# Changing a minibinder against a DUF4263 domain-containing protein

The target is a DUF4263 domain-containing protein from a Chloroflexota bacterium.

Target sequence: MATHPSMNDFFQQLDKWRHFPAFPLEARSEVFFALFLPTVLEAHFKIGIKPQIIPQFPLKQESEGEEEDYNLFDKVDFFALSNNDECAFLIELKTDMKSRRSDQDDYLTNAIGKGMCRILHDFKEMSKSKNDKRARQKYFHMAHALSEFGLIGLPSNLKDTMYAAHSQGVYELIDDICILRSPELKVVYVQPYQSDEDKCGDKRFSYIYFDEFADIVESQGDMGGLFAGYLRKWIEDPAKSPPR

Starting binder sequence: RRRDDDDDDDDRRFRRSYLFFRFLPFLFEKSGGKRPSKLSDEDLEEALRLYFTFEENPVDDDEDLDDAFERFARR

A model of the two together, with the target as the first chain:
Amino acid sequence: MATHPSMNDFFQQLDKWRHFPAFPLEARSEVFFALFLPTVLEAHFKIGIKPQIIPQFPLKQESEGEEEDYNLFDKVDFFALSNNDECAFLIELKTDMKSRRSDQDDYLTNAIGKGMCRILHDFKEMSKSKNDKRARQKYFHMAHALSEFGLIGLPSNLKDTMYAAHSQGVYELIDDICILRSPELKVVYVQPYQSDEDKCGDKRFSYIYFDEFADIVESQGDMGGLFAGYLRKWIEDPAKSPPR
Amino acid sequence: RRRDDDDDDDDRRFRRSYLFFRFLPFLFEKSGGKRPSKLSDEDLEEALRLYFTFEENPVDDDEDLDDAFERFARR
Repeated sequence: MATHPSMNDFFQQLDKWRHFPAFPLEARSEVFFALFLPTVLEAHFKIGIKPQIIPQFPLKQESEGEEEDYNLFDKVDFFALSNNDECAFLIELKTDMKSRRSDQDDYLTNAIGKGMCRILHDFKEMSKSKNDKRARQKYFHMAHALSEFGLIGLPSNLKDTMYAAHSQGVYELIDDICILRSPELKVVYVQPYQSDEDKCGDKRFSYIYFDEFADIVESQGDMGGLFAGYLRKWIEDPAKSPPR
Repeated sequence: RRRDDDDDDDDRRFRRSYLFFRFLPFLFEKSGGKRPSKLSDEDLEEALRLYFTFEENPVDDDEDLDDAFERFARR
């Protein structure tokens, strides 16, 4: 019915608000990137991509004291896997080039150096360090997704234990998680455009710019056409004056 | 140096990311195990409105997040 706001009205508000100080366009638009990300990765890399992705994937931080602290992590916006299980992707989304930070480049470079086996080991240890029920629920869903990918094997009743037992039973089940695969790891930035620093930066990163993203998704239904149009607008720096 | 685990904003961020984890499988179920982009525009709009409605509504600190999501996902 025509009595409620259209998705075009929603995107018009995001496009207006992105010019406001501290507006979190990245967080508010992240779900739209997630909807099309498997299709865009497939087109860019010319490899089949599994339709499910994992948002907010944790990478363990390296502590300054060299002691392992599995409570400190960085979040990567998305994790994806190729259909043939050979390539895993860590994807960072930027909707404002000023939000690009060198410390993000550092932990993504470190992730490539560690490799997927160590990252899955770290995930397992990070899961054991979660004393908060809500954090454990997040790690349970992440573990289930990794198991659906065939990267880890889970004990059969992990969900019930994550809800019922506070600490002791959970540790025992988490220790039973086994690592099954270690695909090659790639890092992808999804961002508005190429910066000068990207030209001189780490060549192990791949880039998908908003113009390419838009070109791929504009044929993906009415939602894809709508999102593509706004992606092209969002190439411009949000610090500019709002459009009239 | 602190990344994510420091205060109420960090807890709110955990809650939002957990909802996102639950929302993507919900979309895959609605699409019959295909990519969410296969949903009709009407189904996508309904699902996205659910997502943003839940994101904007408070959840008690002691509430089970799976129960909270199921409450909003069921009509």

Every structure and effect described here is a computed prediction, with no binding measurements behind it.

## Tryptophan in place of Leu44, phenylalanine in place of Leu48

Q: In the binder's second helix, Leu44 touches target Leu35 and Met223, and Leu48 touches target Met7, Val31, Phe32 and Met223. How do larger side chains fare?

A: They are predicted to diminish binding greatly, so the starting design remains the current lead. No reliable complex emerges. Tryptophan may crowd this hydrophobic patch, though the changes are not separated.

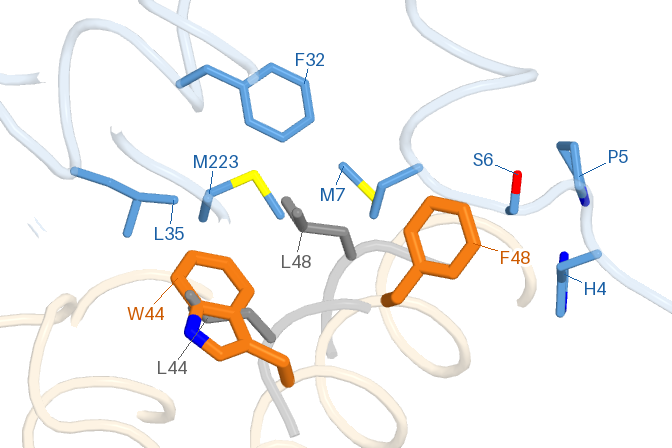
Tryptophan 44 and phenylalanine 48 near target Met7, Phe32, Leu35 and Met223, with old side chains gray, new ones orange and target residues blue. These views use one predicted model apiece and draw its polar contacts as dashes; the description keeps to bonds found in a majority of the models.

## Glutamine in place of Ser17, asparagine in place of Leu24

Q: In the binder's first helix, Ser17 hydrogen-bonds to target Lys138, while Leu24 rests on target Ala34, Ile53 and Pro55. What do two amides do?

A: The mutant is expected to be a far weaker binder and is dropped. Its placement is uncertain; polar asparagine probably suits leucine's nonpolar surroundings poorly.

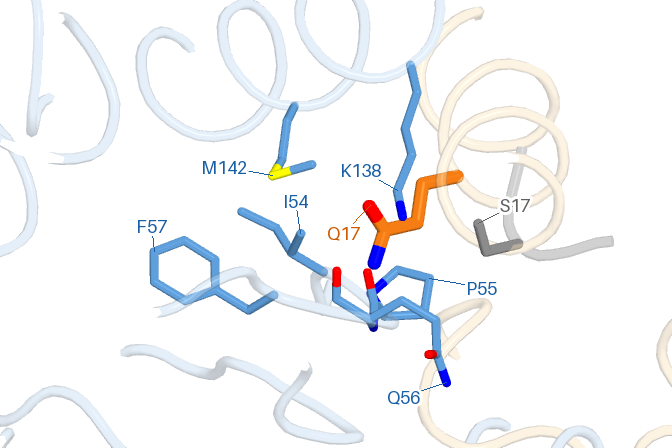
Glutamine 17, overlaid on the earlier pose, near target Gln56 and Lys138.

## Leucine in place of Ser37, glutamate in place of Arg49

Q: The binder's loop residue Ser37 contacts target Phe36, and its helical Arg49 contacts target His4. What follows from changing both?

A: Binding is predicted to be much weaker, and the lead stands. The complex cannot be modelled confidently, and these modest contacts do not explain the loss.

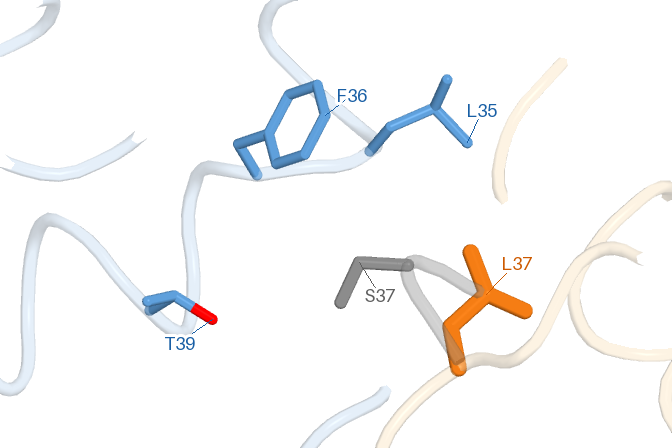
Leucine 37, overlaid on the earlier pose, near target Leu35, Phe36 and Thr39.

## Glutamine in place of Phe21, glutamate in place of Phe28

Q: Binder Phe21 lies against target Ile54, Pro55, Gln56, Lys138 and Met142, and Phe28 against target Pro51 and Gln52. How do polar replacements compare?

A: They are expected to hurt badly and are discarded. No dependable pose remains, plausibly because the first helix loses two nonpolar anchors.

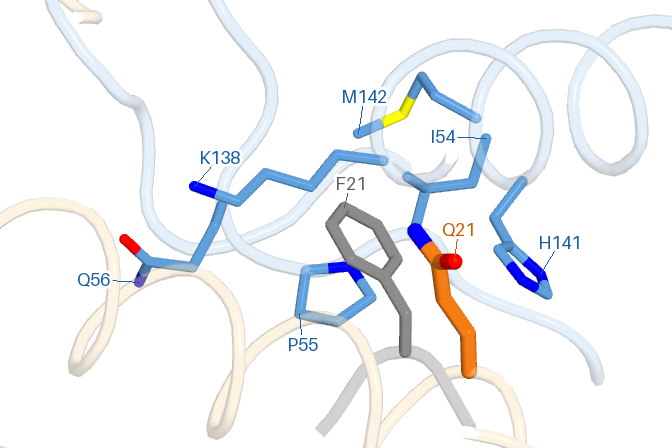
Glutamine 21 near target Ile54, Pro55, Lys138 and Met142.

## Arginine in place of Phe23, aspartate in place of Glu63

Q: Binder Phe23 touches target Val31, while Glu63, in the third helix, grazes target Arg134. What does this pair do?

A: It is predicted to be strongly deleterious and is not kept. The binder finds no convincing placement, perhaps because arginine brings charge against nonpolar valine.

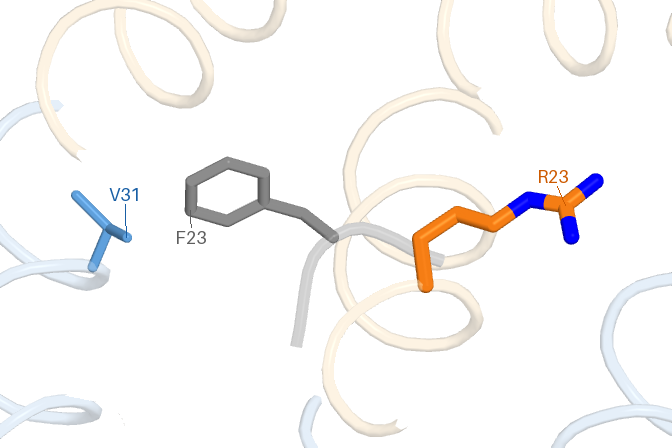
Arginine 23, overlaid on the earlier pose, near target Val31.

## Glutamate in place of Ser17, histidine in place of Arg35

Q: Binder Ser17 bonds to target Lys138. The binder's loop residue Arg35 touches target Pro38 and Pro51, pairs with Glu42, and hydrogen-bonds to Thr39 and the Ile49 backbone. What is the effect?

A: The mutant is predicted to be neutral, leaving the lead unchanged. Glu17 touches target Gln56 and forms a salt bridge with Lys75, while His35 keeps only the proline contacts. Gains and losses may cancel.

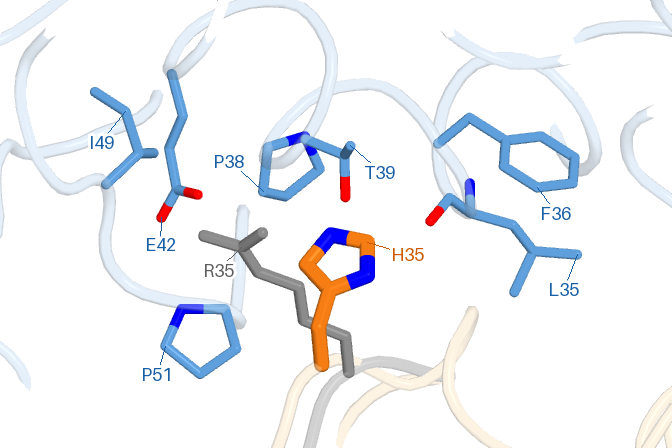
Histidine 35 near target Pro38, Thr39, Glu42 and Pro51.

## Glutamate in place of Phe21, glutamine in place of Phe28

Q: These binder rings cover the target's Pro51 to Gln56 stretch, with Phe21 also reaching Lys138 and Met142. How does this polar arrangement fare?

A: It is predicted to bind more weakly and is set aside. Glu21 retains only target Pro55, while Gln28 touches Gln52 and hydrogen-bonds to the Pro51 backbone. That bond apparently cannot repay the lost nonpolar packing.

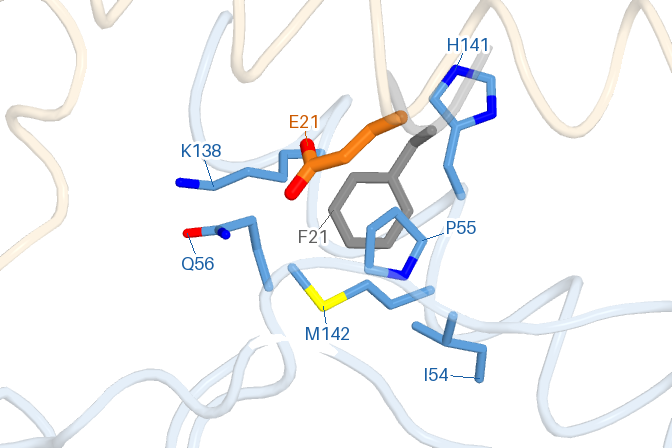
Glutamate 21 near target Pro55, Lys138 and Met142.

## Isoleucine in place of Gly33, serine in place of Asp66

Q: The binder's Gly33 brushes target Pro51, and its Asp66 hydrogen-bonds to target His141. What happens when both change?

A: A much weaker binder is expected, so neither change stays. No trustworthy complex forms. Branched isoleucine may disallow a loop shape that glycine permits, and losing aspartate could also matter.

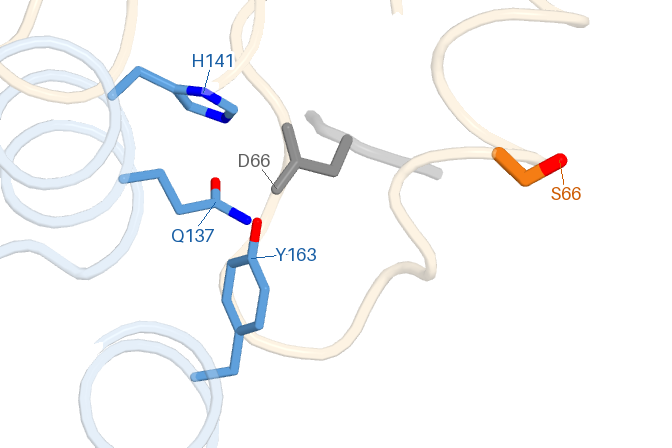
Serine 66, overlaid on the earlier pose, near target Gln137, His141 and Tyr163.

## Glutamine in place of Arg13, aspartate in place of Glu55

Q: Binder Arg13 has no lasting target contact, whereas Glu55 forms a salt bridge with target Arg28. Do these changes matter?

A: They are predicted to be neutral and are not adopted. Neither new residue holds a steady contact. Shorter aspartate loses the bridge, which therefore seems dispensable.

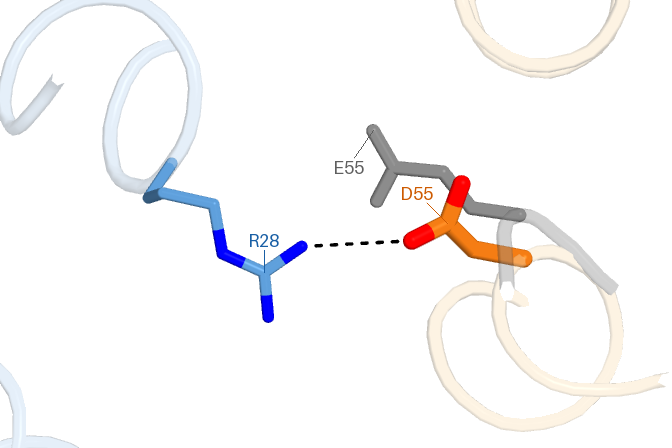
Aspartate 55 near target Arg28.

## Methionine in place of Leu44, leucine in place of Phe52

Q: Binder Leu44 meets target Leu35 and Met223, and Phe52 meets target Phe10, Val31 and Phe32. How do other hydrophobic residues perform?

A: They are expected to hurt severely, and the lead holds. With no credible pose, the cause is unclear, but this patch may demand particular shapes as well as hydrophobicity.

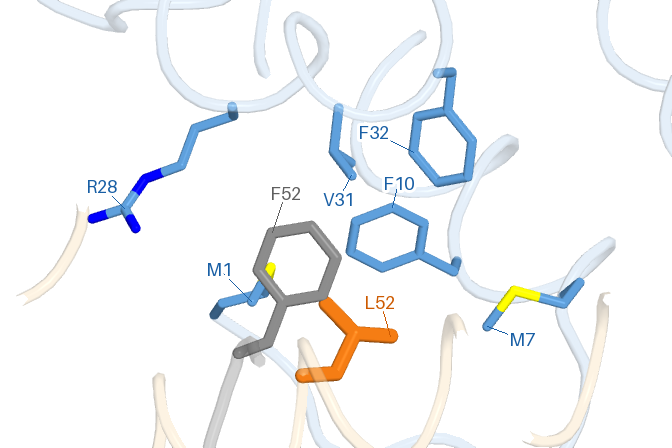
Leucine 52 near target Phe10, Val31 and Phe32.

## Methionine in place of Phe20, tyrosine in place of Arg35

Q: Binder Phe20 contacts target Glu30, Val31, Ala34, Pro55 and Phe78. Arg35 lies on the target's Pro38 and Pro51, bonding to Thr39, Glu42 and Ile49. What results?

A: The pair is predicted to boost binding, and this mutant becomes the current lead. Met20 touches only target Pro55. Tyr35 spreads across Pro38, Thr39, Glu42, Ile49 and Pro51, keeping the Ile49 backbone bond. Its broad ring may outweigh the lost salt bridge, although either change could contribute.

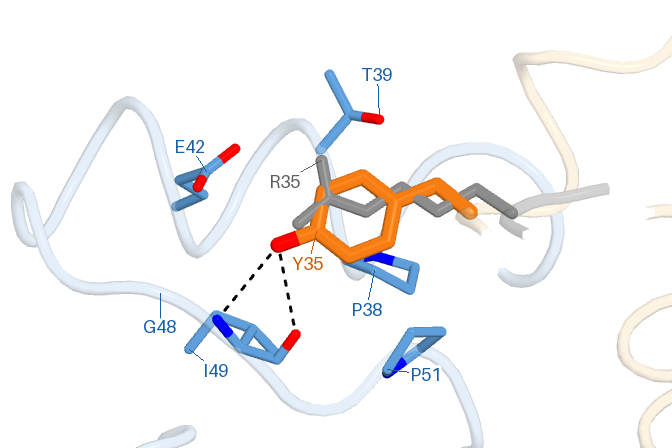
Tyrosine 35 near target Pro38, Thr39, Glu42, Ile49 and Pro51.

## Tryptophan in place of Arg3, tyrosine in place of Asp4

Q: In the binder's opening loop, Arg3 skims target Asn71 and Phe73, and Asp4 rests on Phe73. What do aromatic residues do here?

A: Their predicted effect is neutral, so the current lead stays. Both rings only brush the target, perhaps because this loop is too mobile to seat them.

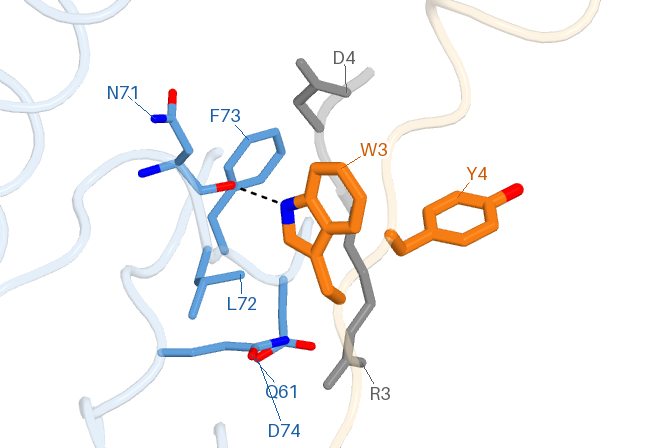
Tryptophan 3 and tyrosine 4 near target Asn71 and Phe73.

## Asparagine in place of Arg3, phenylalanine in place of Leu27

Q: Binder Arg3 lightly touches target Asn71 and Phe73, while Leu27, in the first helix, packs against target Leu35. How does this mutant compare?

A: It is predicted to bind far more weakly and is rejected. Asn3 grazes target Phe73, and Phe27 makes no stable contact. The ring may fit leucine's space poorly, though it is not tested alone.

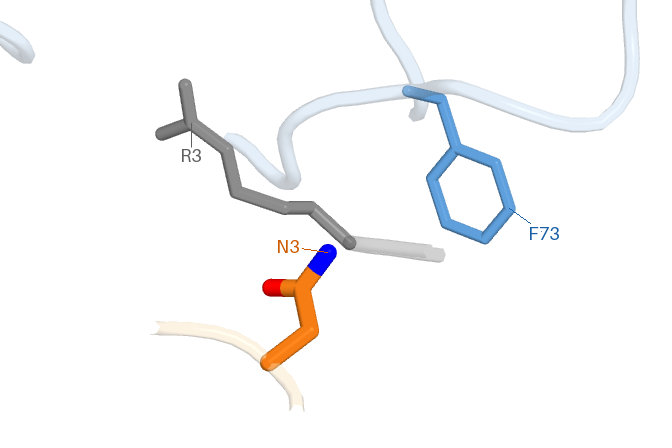
Asparagine 3 near target Phe73, with the old binder overlaid on the new pose.

## Serine in place of Tyr35, asparagine in place of Leu44

Q: Binder Tyr35 spans target Pro38, Thr39, Glu42, Ile49 and Pro51, and Leu44 contacts target Leu35 and Met223. What do small polar residues bring?

A: They are predicted to diminish binding sharply and are abandoned. No reliable pose survives, probably because two packing sites lose nonpolar surface together.

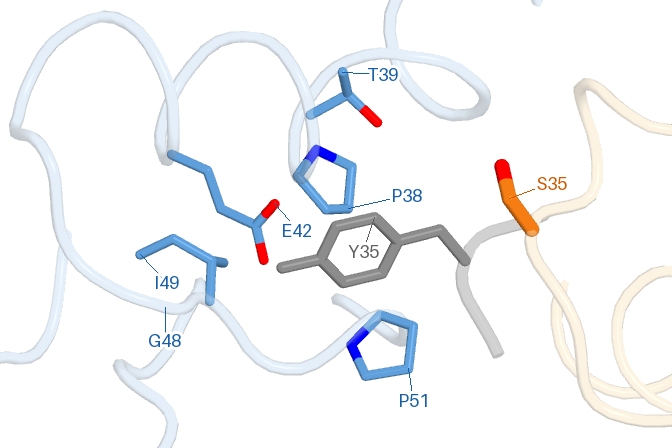
Serine 35 near target Pro38, Glu42, Ile49 and Pro51.

## Glutamate in place of Asp11, tyrosine in place of Met20

Q: The binder's loop residue Asp11 just reaches target Arg134, and Met20 sits on target Pro55. How do larger replacements fare?

A: This is expected to be a weaker binder, and the lead is retained. Yet Glu11 forms a salt bridge with target Arg134, and Tyr20 touches Glu30, Val31 and Pro55. These added contacts leave the decline unexplained.

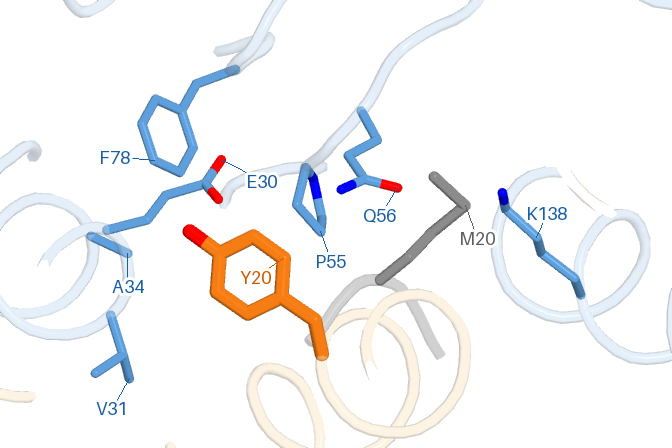
Tyrosine 20 near target Glu30, Val31 and Pro55.

## Glutamine in place of Pro25, phenylalanine in place of Leu48

Q: Binder Pro25 grazes target Gln52, while Leu48 nestles among target Met7, Val31, Phe32, Leu35 and Met223. What is the outcome?

A: The mutant is predicted to bind more tightly and takes over as the current lead. Phe48 keeps the same partners, and Gln25 brushes target Gln52, His141 and Ala145. The ring may fill the patch better, or removing proline may steady the first helix. Since Phe48 is tolerated here, Trp44 looks the likelier culprit in the first mutant.

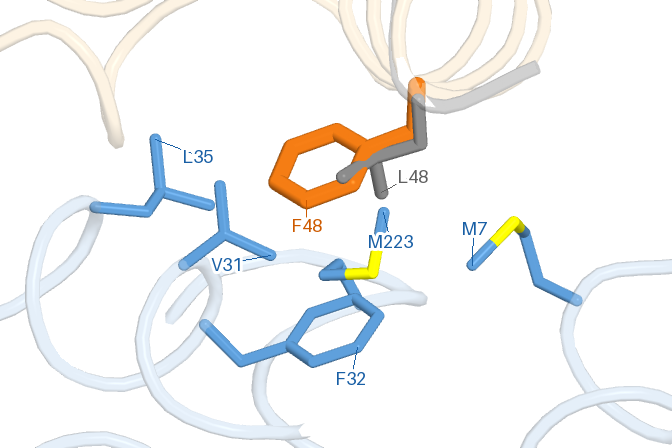
Phenylalanine 48 among target Met7, Val31, Phe32, Leu35 and Met223.

## Leucine in place of Asp4, valine in place of Leu44

Q: Binder Asp4 now has no persistent contact, and Leu44 packs against target Leu35. What do these changes do?

A: They are predicted to be strongly deleterious and are left behind. Leu4 skims target Phe73, while Val44 touches Met223 instead of Leu35. Every mutant replacing Leu44 has fared badly, suggesting that its shape matters, though each carries a second change.

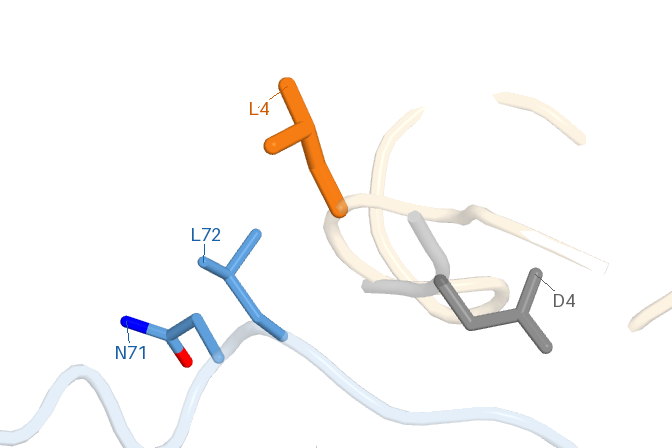
Leucine 4 near target Asn71 and Leu72, with the old binder overlaid on the new pose.

## Leucine in place of Phe21, phenylalanine in place of Asp62

Q: Binder Phe21 now contacts target Ile54, Pro55, His141 and Met142, and Asp62, in the third helix, grazes target Arg134 and Gln137. How does this pair perform?

A: It is expected to help, and both changes enter the current lead. Leu21 keeps target Pro55, His141 and Met142, Phe62 lies against Arg134, and binder Gln25 gains a hydrogen bond to the His141 backbone. Leucine probably preserves the packing that polar replacements lose, while the ring may add surface against arginine. Their separate contributions are unknown.

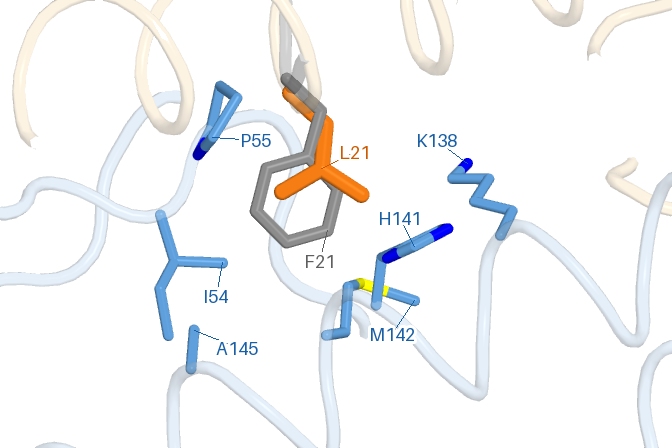
Leucine 21 near target Pro55, His141 and Met142.

## What the target wants from a binder

The best design overall carries Met20, Leu21, Gln25, Tyr35, Phe48 and Phe62. It is predicted to bind far more tightly than the start, with a confidently modelled interface.

Final binder sequence: RRRDDDDDDDDRRFRRSYLMLRFLQFLFEKSGGKYPSKLSDEDLEEAFRLYFTFEENPVDDFEDLDDAFERFARR

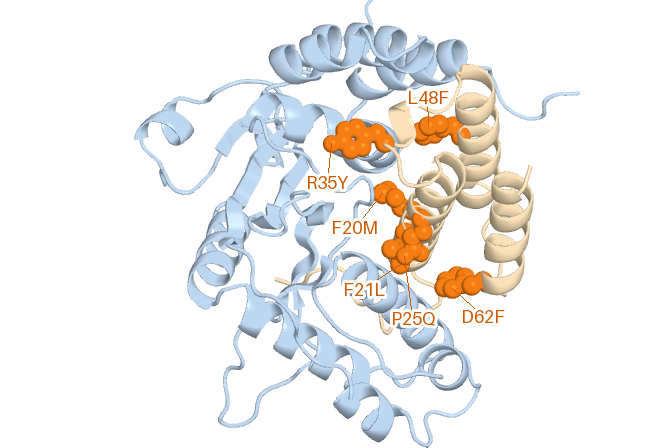
The final complex, with the target pale blue, the binder pale orange and changed side chains as orange spheres.

The predictions favor hydrophobic packing from two binder helices. In the first, Met20, Leu21, Phe23, Leu24 and Phe28 cover target Val31, Ala34, Pro51, Pro55 and Met142. In the second, Leu44, Phe48 and Phe52 meet target Met7, Phe10, Phe32, Leu35 and Met223. Between them, tyrosine at binder position 35 combines broad packing with a hydrogen bond to the target's Ile49 backbone. Glutamine at 25 and phenylalanine at 62 also accompany predicted gains, near target His141 and Arg134.

Because all changes come in pairs, lessons about single positions are inferences. The predictions argue against polar residues at binder positions 21, 23, 24 and 28, and against replacing Leu27, Gly33, Leu44 or Phe52. Peripheral salt bridges and aromatic residues in the opening loop show no clear predicted benefit, so well-fitted nonpolar side chains in the core appear to matter most.